# Mutating a minibinder against a secreted Streptomycetaceae protein

Target, possibly a single domain of the protein: MAAVIVGLGVWWLLKSLADSWAPPDDHVAASDRRVCPQTSMNNDPLADATSHFELVLPRGATGVVFTATVGGLQGDSDLSLRFTTTAAGLASFLTASRISPPTPTTRVTDGDWTIFPSSSKPTGPCGLTPPVGPHMVYSQDQPDGPMGSSPRSVAVDMTDPAHPVVWVDALDI

Starting binder: DYELLYYDDFYDEDLGLDYYVELYESYVYDEDGNERLVTYLDIEAYYYDDDGNEELYYSWIGYYYN

Co-folded model of the target and the binder:
């Protein structure tokens, strides 16, 4: 009788402590359901990662899935993110995050499957892969960061232009 | 020549910007002379200055090769 009550109490206490020991920002505890199950251990809060990469998610974004690491011993960080939004939300995201277009002098090169090399395309979080096809559009920029260039790669799935799906990879090594 | 696939315009009251969103296709020619179809997503935001002139605030273009 007593051992069972103590065991249940310890379980609730550990759960409560885990919930309370998360970073001080709005995203606490490792129970964020938007984190990929296979990579959720030691994953950093989404708000910390988006703040680090100067990304501003639109209000009402849905289908959010991500993996994130912020601030290793060398200051390295990475984010992979997918979300669904509206045309207005997409415009707000790009404007508020100040996503730059590619350099205008970039030539379109024959033989390449994209204007953007494969290293500039988002790879997708959680084993999810961005679709390929005529409804996908790509952009990349490289804003200056504390460790030098911090590339951000964006893919927008325009299959339904009223509800685009946005895929973002960002890296600061 | 281009083919417009999607168009929207709207005003964002929070930012004070007039947005234009276009999705369109156009042909380009590569170095070997092969015709390639390219999809563009073009997003532009404008405001009016104190003199009433329309000024570009933000521009973004994404691309896809078909």
């Amino acid at each position: 009788m007593a051992a069972v009550i103590v065991g249940l109490g310890v379980w609730w206490l550990l759960k409560s402590l885990a919930d309370s020991w998360a970073p001080p920002d709005d995203h606490v505890a490792a129970s964020d359901r938007r984190v990929c199950p296979q990579t959720s251990m030691n994953n950093d809060p989404l708000a910390d990662a988006t703040s680090h990469f100067e990304l501003v998610l639109p209000r009402g974004a849905t289908g959010v899935v991500f993996t994130a690491t912020v601030g290793g011993l060398q200051g390295d960080s990475d984010l992979s993110l997918r979300f669904t939004t509206t045309a207005a939300g997409l415009a707000s995201f790009l404007t508020a995050s100040r996503i730059s277009p590619p350099t205008p002098t970039t030539r379109v090169t024959d033989g390449d499957w994209t204007i953007f090399p494969s290293s500039s395309k988002p790879t997708g979080p959680c084993g999810l892969t961005p679709p390929v096809g005529p409804h996908m559009v790509y952009s990349q920029d490289q804003p200056d960061g504390p460790m030098g260039s911090s590339p951000r790669s964006v893919a927008v799935d325009m299959t339904d232009p009223a509800h685009p799906v946005v895929w973002v990879d960002a890296l600061d090594i | 020549d281009y083919e417009l696939l999607y168009y929207d315009d709207f005003y964002d009251e929070d930012l004070g910007l007039d947005y234009y969103v276009e999705l369109y296709e156009s042909y380009v020619y590569d170095e070997d002379g092969n015709e390639r179809l390219v999809t563009y997503l073009d997003i532009e935001a404008y405001y009016y200055d104190d003199d009433g002139n329309e000024e570009l605030y933000y521009s973004w273009i994404g691309y896809y090769y078909n």

All structures here, and all verdicts on whether binding rises, falls or holds, come from computation rather than measurement.

## 1. Y58L

Consider Y58L. Does it raise, lower or preserve predicted binding?

Result: It lowers it. In the binder's fourth strand, Tyr58 lies against target Leu94 and Thr95 and hydrogen-bonds to the backbone of Leu94 and Ile99. Leucine has no polar group to do this, which may matter, but the variant cannot be placed reliably on the target. The starting design remains the running best.

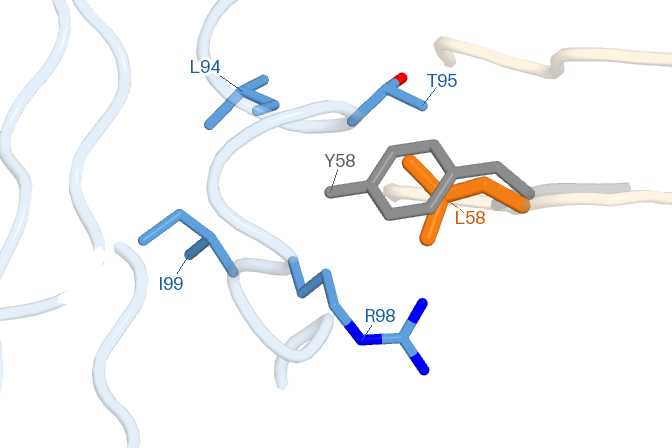
Y58L beside target Leu94, Thr95, Arg98 and Ile99, with the old side chain gray, the new one orange and target residues blue. These views use one predicted model apiece and draw its polar contacts as dashes; the text goes by what most predictions agree on, which may be fewer bonds.

## 2. Y6F

Is Y6F likely to strengthen binding?

Result: No, it is probably neutral. In the binder's first strand, Tyr6 rests on target Pro161. Phenylalanine keeps that contact and adds Ala87, so the hydroxyl seems dispensable on this nonpolar patch. The mutation is not kept.

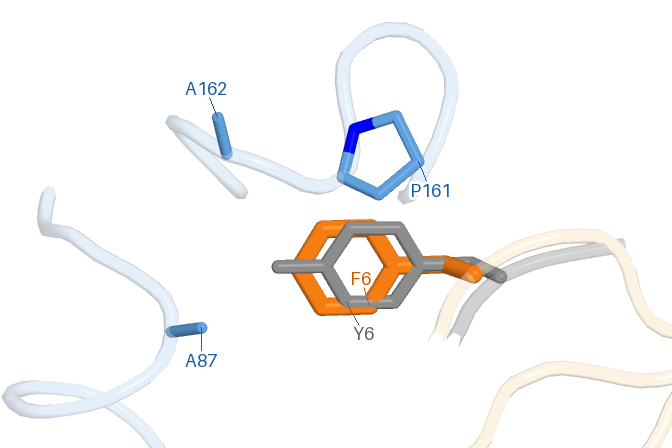
Y6F with target Ala87, Pro161 and Ala162.

## 3. L41I/G62F/Y63W

Does L41I/G62F/Y63W make the binder bind better?

Result: No, it is predicted to bind worse and is dropped. Binder Leu41, in the third strand, meets target Val137, Val156 and Met158. In the fourth strand, Gly62 grazes target Val137 and Tyr138, while Tyr63 contacts Pro102, Ile115 and Phe116 and pairs backbones with Tyr138. The larger rings could crowd this pairing, but no dependable complex emerges to single out a cause.

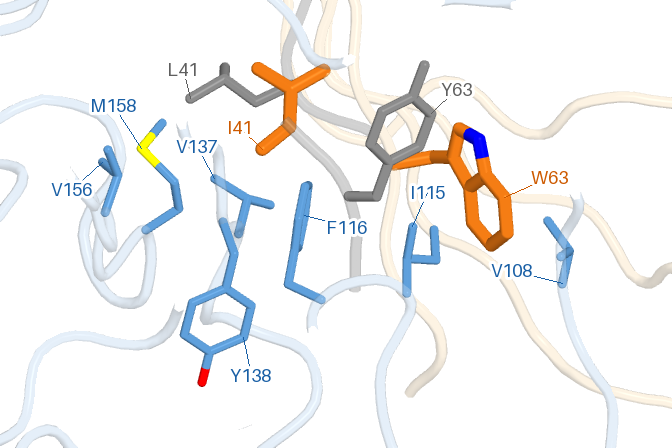
Y63W and L41I, overlaid on the earlier design's pose, with target residues including Ile115, Phe116, Val137 and Met158.

## 4. Y6P/L23K/Y58V

Can you tell whether Y6P/L23K/Y58V improves affinity?

Result: Predicted affinity drops sharply, and the variant is discarded. Its placement is uncertain, but each mutation is a plausible liability. Proline disrupts strands, lysine puts a charge where binder Leu23 touches target Met158, and valine cannot make the hydrogen bonds of binder Tyr58.

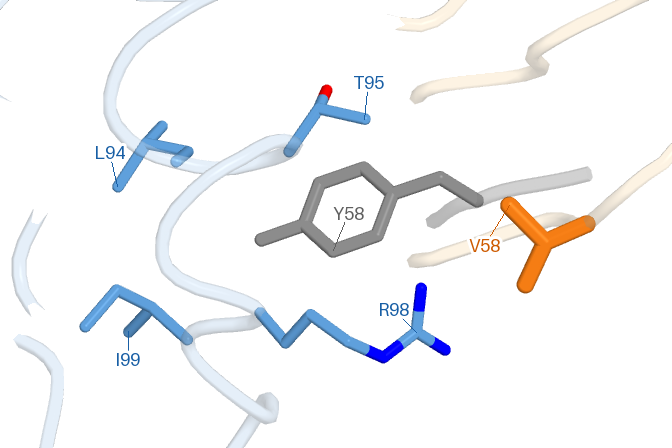
Y58V, overlaid on the earlier design's pose, near target Leu94, Thr95, Arg98 and Ile99.

## 5. L23Y

Consider L23Y. Does predicted binding rise, fall or hold?

Result: It rises, and this variant becomes the running best. In the binder's second strand, Tyr23 keeps leucine's contact with target Met158 and adds a hydrogen bond to the backbone of Pro134. The binder also repositions, bringing its Arg36 against target Trp113. Tyrosine probably suits this spot because it offers both a nonpolar face and a polar tip.

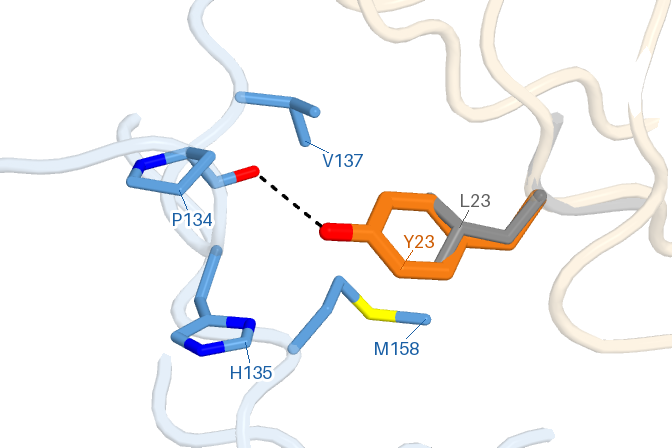
L23Y, with the old binder overlaid on the new pose, near target Pro134, His135, Val137 and Met158.

## 6. Y6F/W60F/Y64T

Is Y6F/W60F/Y64T likely to strengthen binding?

Result: Yes, likely, and it becomes the running best. Binder Phe6 reaches target Ala87 and Ala162 as well as Pro161. In the fourth strand, Phe60 gives up tryptophan's hydrogen bond to target Ser139 but still touches it, Leu94 and Ile99, and adds Pro101. Binder Thr64 meets target Pro134 and Met136, where tyrosine met Gly133, Pro134 and Tyr138.

As the binder resettles, its Asp12 hydrogen-bonds to target Ser92 and its Leu41 leaves Val156. Y6F was neutral earlier, which hints that the smaller side chains at 60 and 64 help, though neither is isolated.

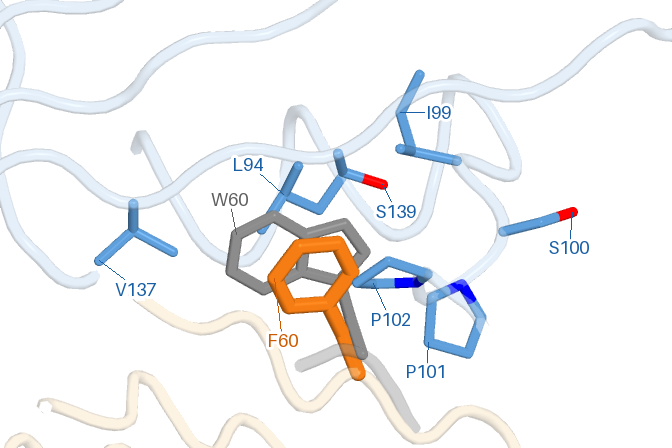
W60F among target residues including Leu94, Ile99, Pro101 and Ser139.

## 7. D30Y/S59A

Does D30Y/S59A make the binder bind better?

Result: No, predicted binding stays about the same, and the pair is not kept. Binder Asp30 has no lasting contact, and tyrosine there only brushes target Trp113. Binder residue 59 skims target Pro101 as either serine or alanine. Both positions seem too peripheral for these swaps to matter.

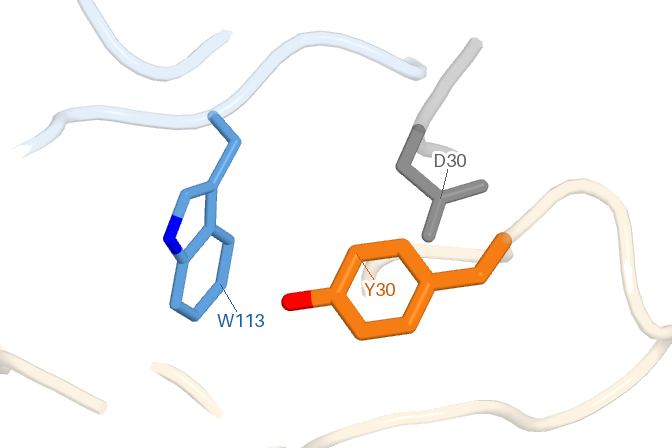
D30Y, with the old binder overlaid on the new pose, near target Trp113.

## 8. F60L/N66Q

Would F60L/N66Q improve the binder's affinity?

Result: No, predicted affinity drops, and the running best stands. Binder Leu60 keeps target Ile99 and Pro101 but loses Leu94 and Ser139. The terminal Gln66 rests on target Pro134, whereas asparagine grazed Trp113 and Thr114. Binder Tyr19 also loses its hydrogen bond to target Thr95. Leucine may underfill the ring's site, although the second mutation clouds that reading.

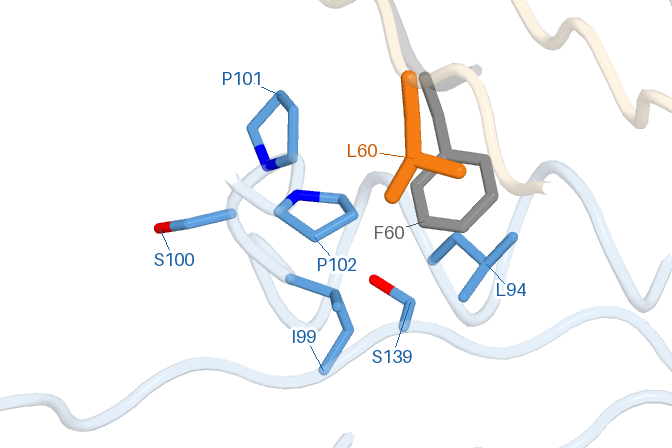
F60L among target residues including Leu94, Ile99, Pro101 and Ser139.

## 9. F6L

Consider F6L. Does it raise, lower or preserve predicted binding?

Result: It preserves it, and Phe6 stays. Binder Leu6 holds target Pro161 but lets go of Ala87 and Ala162. Elsewhere, binder Tyr23 gains target Pro161, binder Val38 and Tyr63 gain target Val108, and binder Phe60 loses target Ile99. These changes may balance out, and a ring at 6 appears optional.

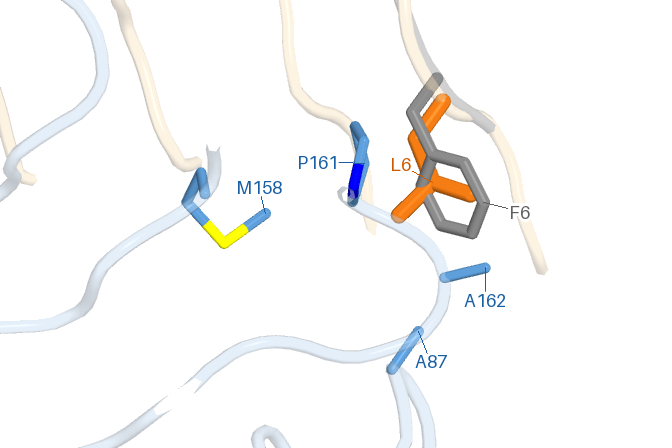
F6L with target Ala87, Met158, Pro161 and Ala162.

## 10. F10L/D30R/D32S

Is F10L/D30R/D32S likely to strengthen binding?

Result: No, it probably weakens it greatly, and it is rejected. In the binder's first strand, Phe10 covers Ala87, Ala88 and Ala91 of a target helix, whereas Leu10 makes no stable contact. Neither do binder positions 30 and 32, before or after. The binder moves, pulling its Phe6 off target Pro161 and Ala162 and breaking its Asp12 bond to target Ser92. This rearrangement may be the cost, but which mutation drives it is unclear.

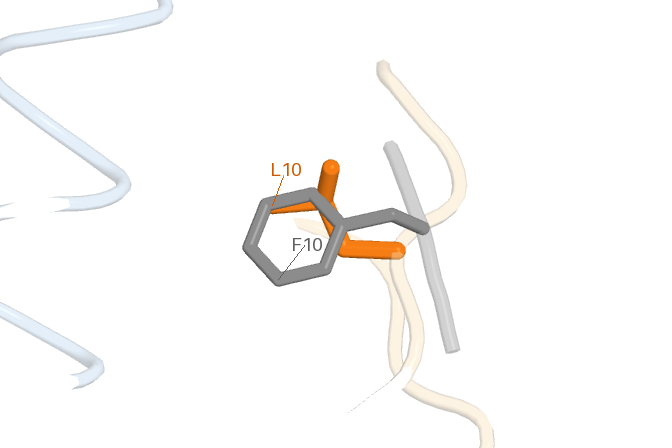
F10L, with the old binder overlaid on the new pose and no target residue near enough to draw.

## 11. F6I/Y23F/L41Q

Does F6I/Y23F/L41Q make the binder bind better?

Result: No, it is predicted to bind far worse and is set aside. Binder Ile6 keeps the same partners as phenylalanine. Binder Phe23 retains target Met158 and adds Ala87, but lacks the hydroxyl that, in the running best, bonds to His135. Binder Gln41 puts a polar amide against the hydrophobic target Val137 and Met158, and binder Thr39 loses its bond to the backbone of target Pro134. The mutations at 23 and 41 are the likelier causes.

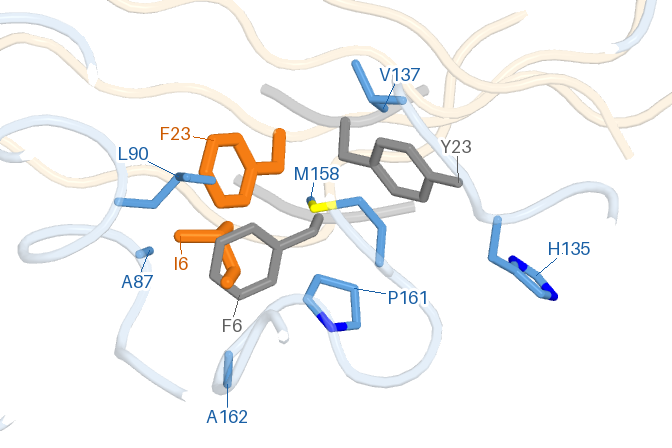
Y23F and F6I with target residues including Ala87, His135, Met158 and Pro161.

## 12. D8L

Can you say whether D8L improves affinity?

Result: Predicted affinity is steady, so Asp8 stays. In the binder's first strand, leucine turns a glancing contact with target Ala87 into a firmer one, and binder Tyr23 gains target Val137. Covering a little more of so small a side chain as alanine apparently adds little.

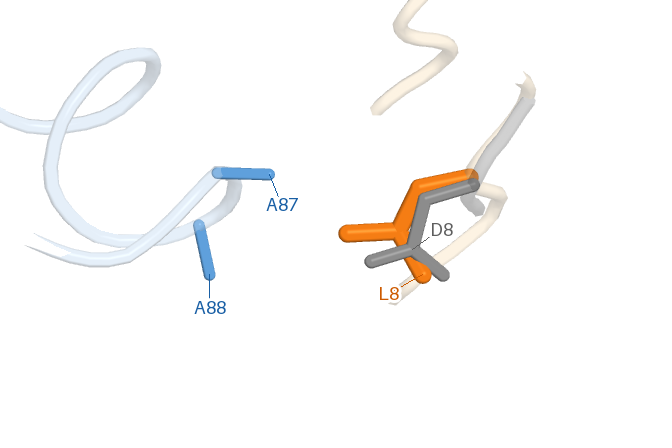
D8L beside target Ala87 and Ala88.

## 13. F6R/L41F

Consider F6R/L41F. Does predicted binding rise, fall or hold?

Result: It falls, and the pair is dropped. The charged binder Arg6 loses target Ala87 and only skims Pro161 and Ala162. Binder Phe41 adds target Leu90 and Leu94 to Val137 and Met158, but binder Ile43 loses Leu90, and binder Tyr23 and Thr39 lose their hydrogen bonds. The ring may displace its neighbors, or arginine may suit its nonpolar patch poorly. A new salt bridge from binder Glu31 to target Arg107 does not make up the difference.

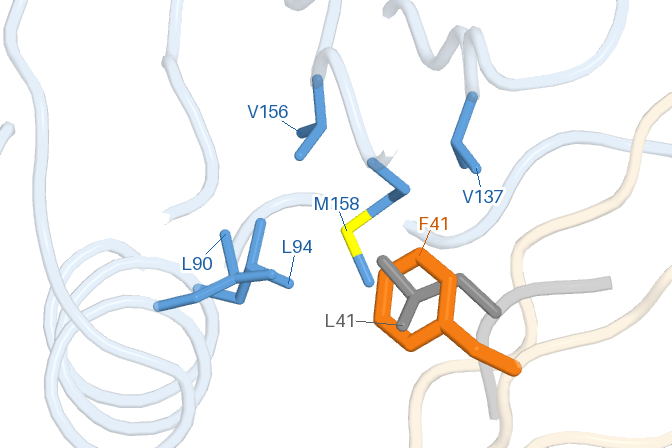
L41F with target Leu90, Leu94, Val137, Val156 and Met158.

## 14. L5I/Y58N

Is L5I/Y58N likely to strengthen binding?

Result: No, it is probably neutral, and it is not kept. Binder residue 5 loses a faint contact with target His135. Binder Asn58 gives up tyrosine's hydrogen bonds and only brushes target Leu94, Thr95 and Arg98. Those bonds therefore seem inessential in this design. A polar residue may suit the spot better than leucine or valine, but the contacts do not explain the tolerance.

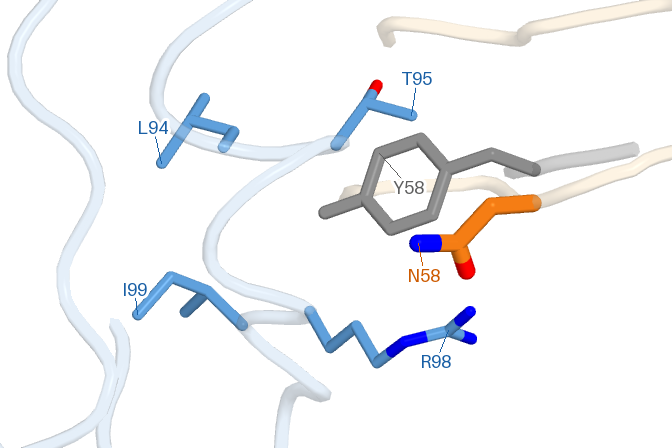
Y58N near target Leu94, Thr95, Arg98 and Ile99.

## 15. Y63L

Does Y63L make the binder bind better?

Result: No, predicted binding is about the same, and Tyr63 stays. Binder Leu63 loses the contact with target Ile115 and the backbone pairing with Tyr138, merely grazing Val137 and Tyr138. The contacts leave it unclear why this costs so little.

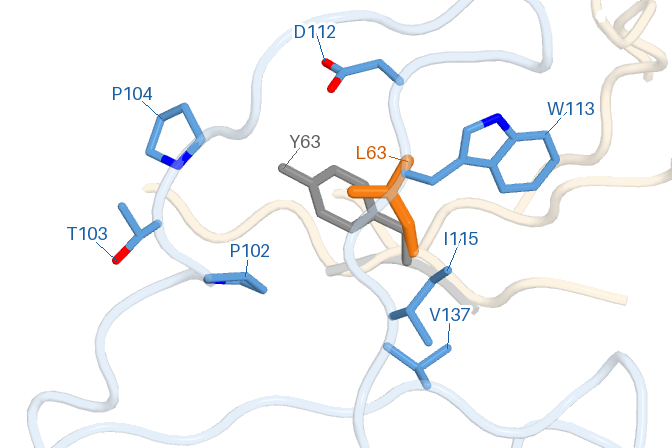
Y63L with target residues including Pro102, Pro104, Ile115 and Val137.

## 16. Y58L/F60R

Would Y58L/F60R improve the binder's affinity?

Result: No, predicted affinity drops steeply, and the variant is discarded. The binder slips into a different position, with its Leu58 detached and its Arg60 only skimming target Pro101 and Arg107. Y58L was already unfavorable alone, and a charge at 60 probably fits poorly in the largely nonpolar site by target Leu94 and Ile99.

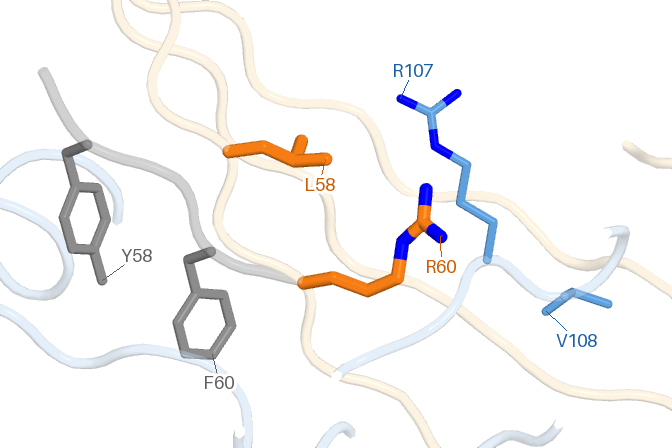
F60R and Y58L, with the old binder overlaid on the new pose, near target Arg107 and Val108.

## 17. V21A/F60Q

Consider V21A/F60Q. Does it raise, lower or preserve predicted binding?

Result: It lowers it greatly, and the running best stands. No trustworthy complex is obtained. Binder Val21 only lightly touches target Ala87 and Ala91, so replacing the well-engaged Phe60 with polar glutamine is the stronger suspect. Alanine could also weaken the binder's second strand.

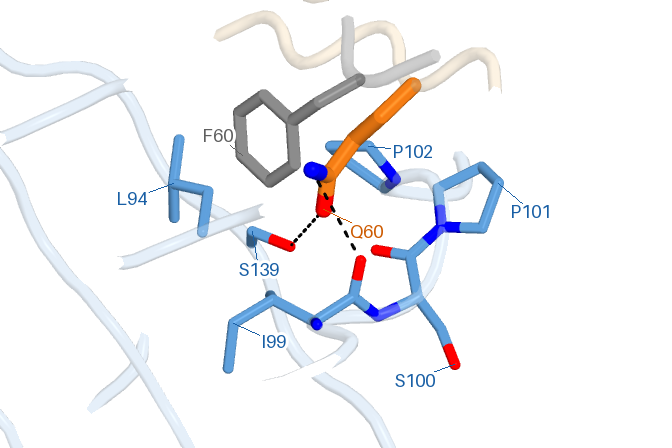
F60Q among target residues including Leu94, Ile99, Pro101 and Ser139.

## 18. F10A/S26E

Is F10A/S26E likely to strengthen binding?

Result: Yes, the predicted gain is large, and both mutations are kept. Binder Ala10 only grazes target Ala88, and residue 26 stays off the target as serine or glutamate. Binder Tyr19 gains target Ser92, binder Val21 gains Ala87 and binder Tyr23 gains Pro161. Meanwhile, binder Asp12 and Tyr19 lose their hydrogen bonds, and binder Phe60 loses target Ile99.

Removing the ring may let the sheet sit closer to the target helix. However, the variant with Leu10 fared badly and neither mutation is tested alone, so the cause remains uncertain.

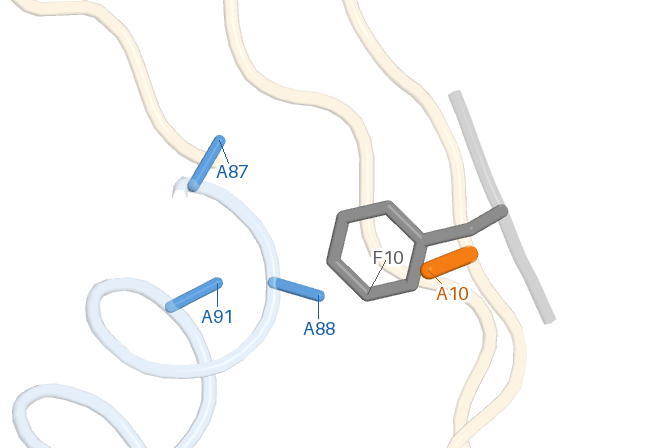
F10A beside target Ala87, Ala88 and Ala91.

## The resulting design

The best design overall carries Y6F/F10A/L23Y/S26E/W60F/Y64T. It is predicted to bind far better than the starting binder, with a confidently modelled interface.

Final sequence: DYELLFYDDAYDEDLGLDYYVEYYEEYVYDEDGNERLVTYLDIEAYYYDDDGNEELYYSFIGYTYN

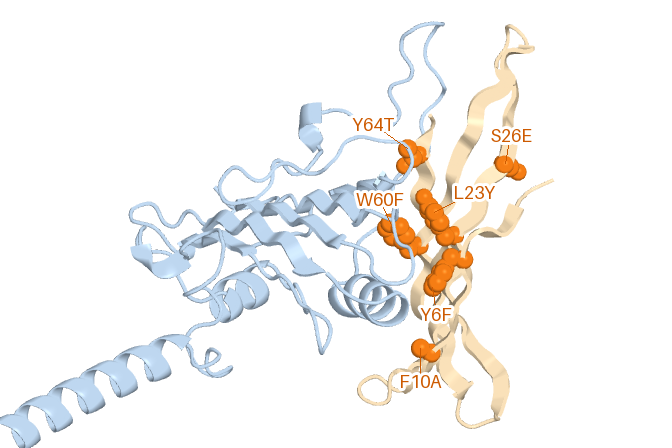
The whole final complex, with the target pale blue, the binder pale orange and side chains that differ from the start as orange spheres.

## What this target wants

The predictions favor a mostly hydrophobic sheet face spanning the target's helix from Ala87 to Thr95, its strand around Val137, and its Met158 and Pro161.

The clearest preference is tyrosine at binder position 23, which covers target Met158 while hydrogen-bonding near Pro134 and His135. Position 60 does best with phenylalanine against target Leu94, Pro101 and Ser139, and position 41 with leucine against Val137 and Met158. Every variant with leucine, arginine or glutamine at 60, or isoleucine, glutamine or phenylalanine at 41, fares worse, though always alongside other mutations.

Binder Tyr19, Val21 and Ile43 cover the target helix. Tyrosine suits position 58, where asparagine appears tolerable and leucine or valine is best avoided. Position 6 accepts tyrosine, phenylalanine or leucine, and position 63 accepts leucine in place of tyrosine. Alanine at 10, glutamate at 26 and threonine at 64 are favored only as parts of their combinations.

The predictions argue against putting charges on the nonpolar patches or proline in a strand, and against assuming that a larger side chain or an extra contact means tighter binding.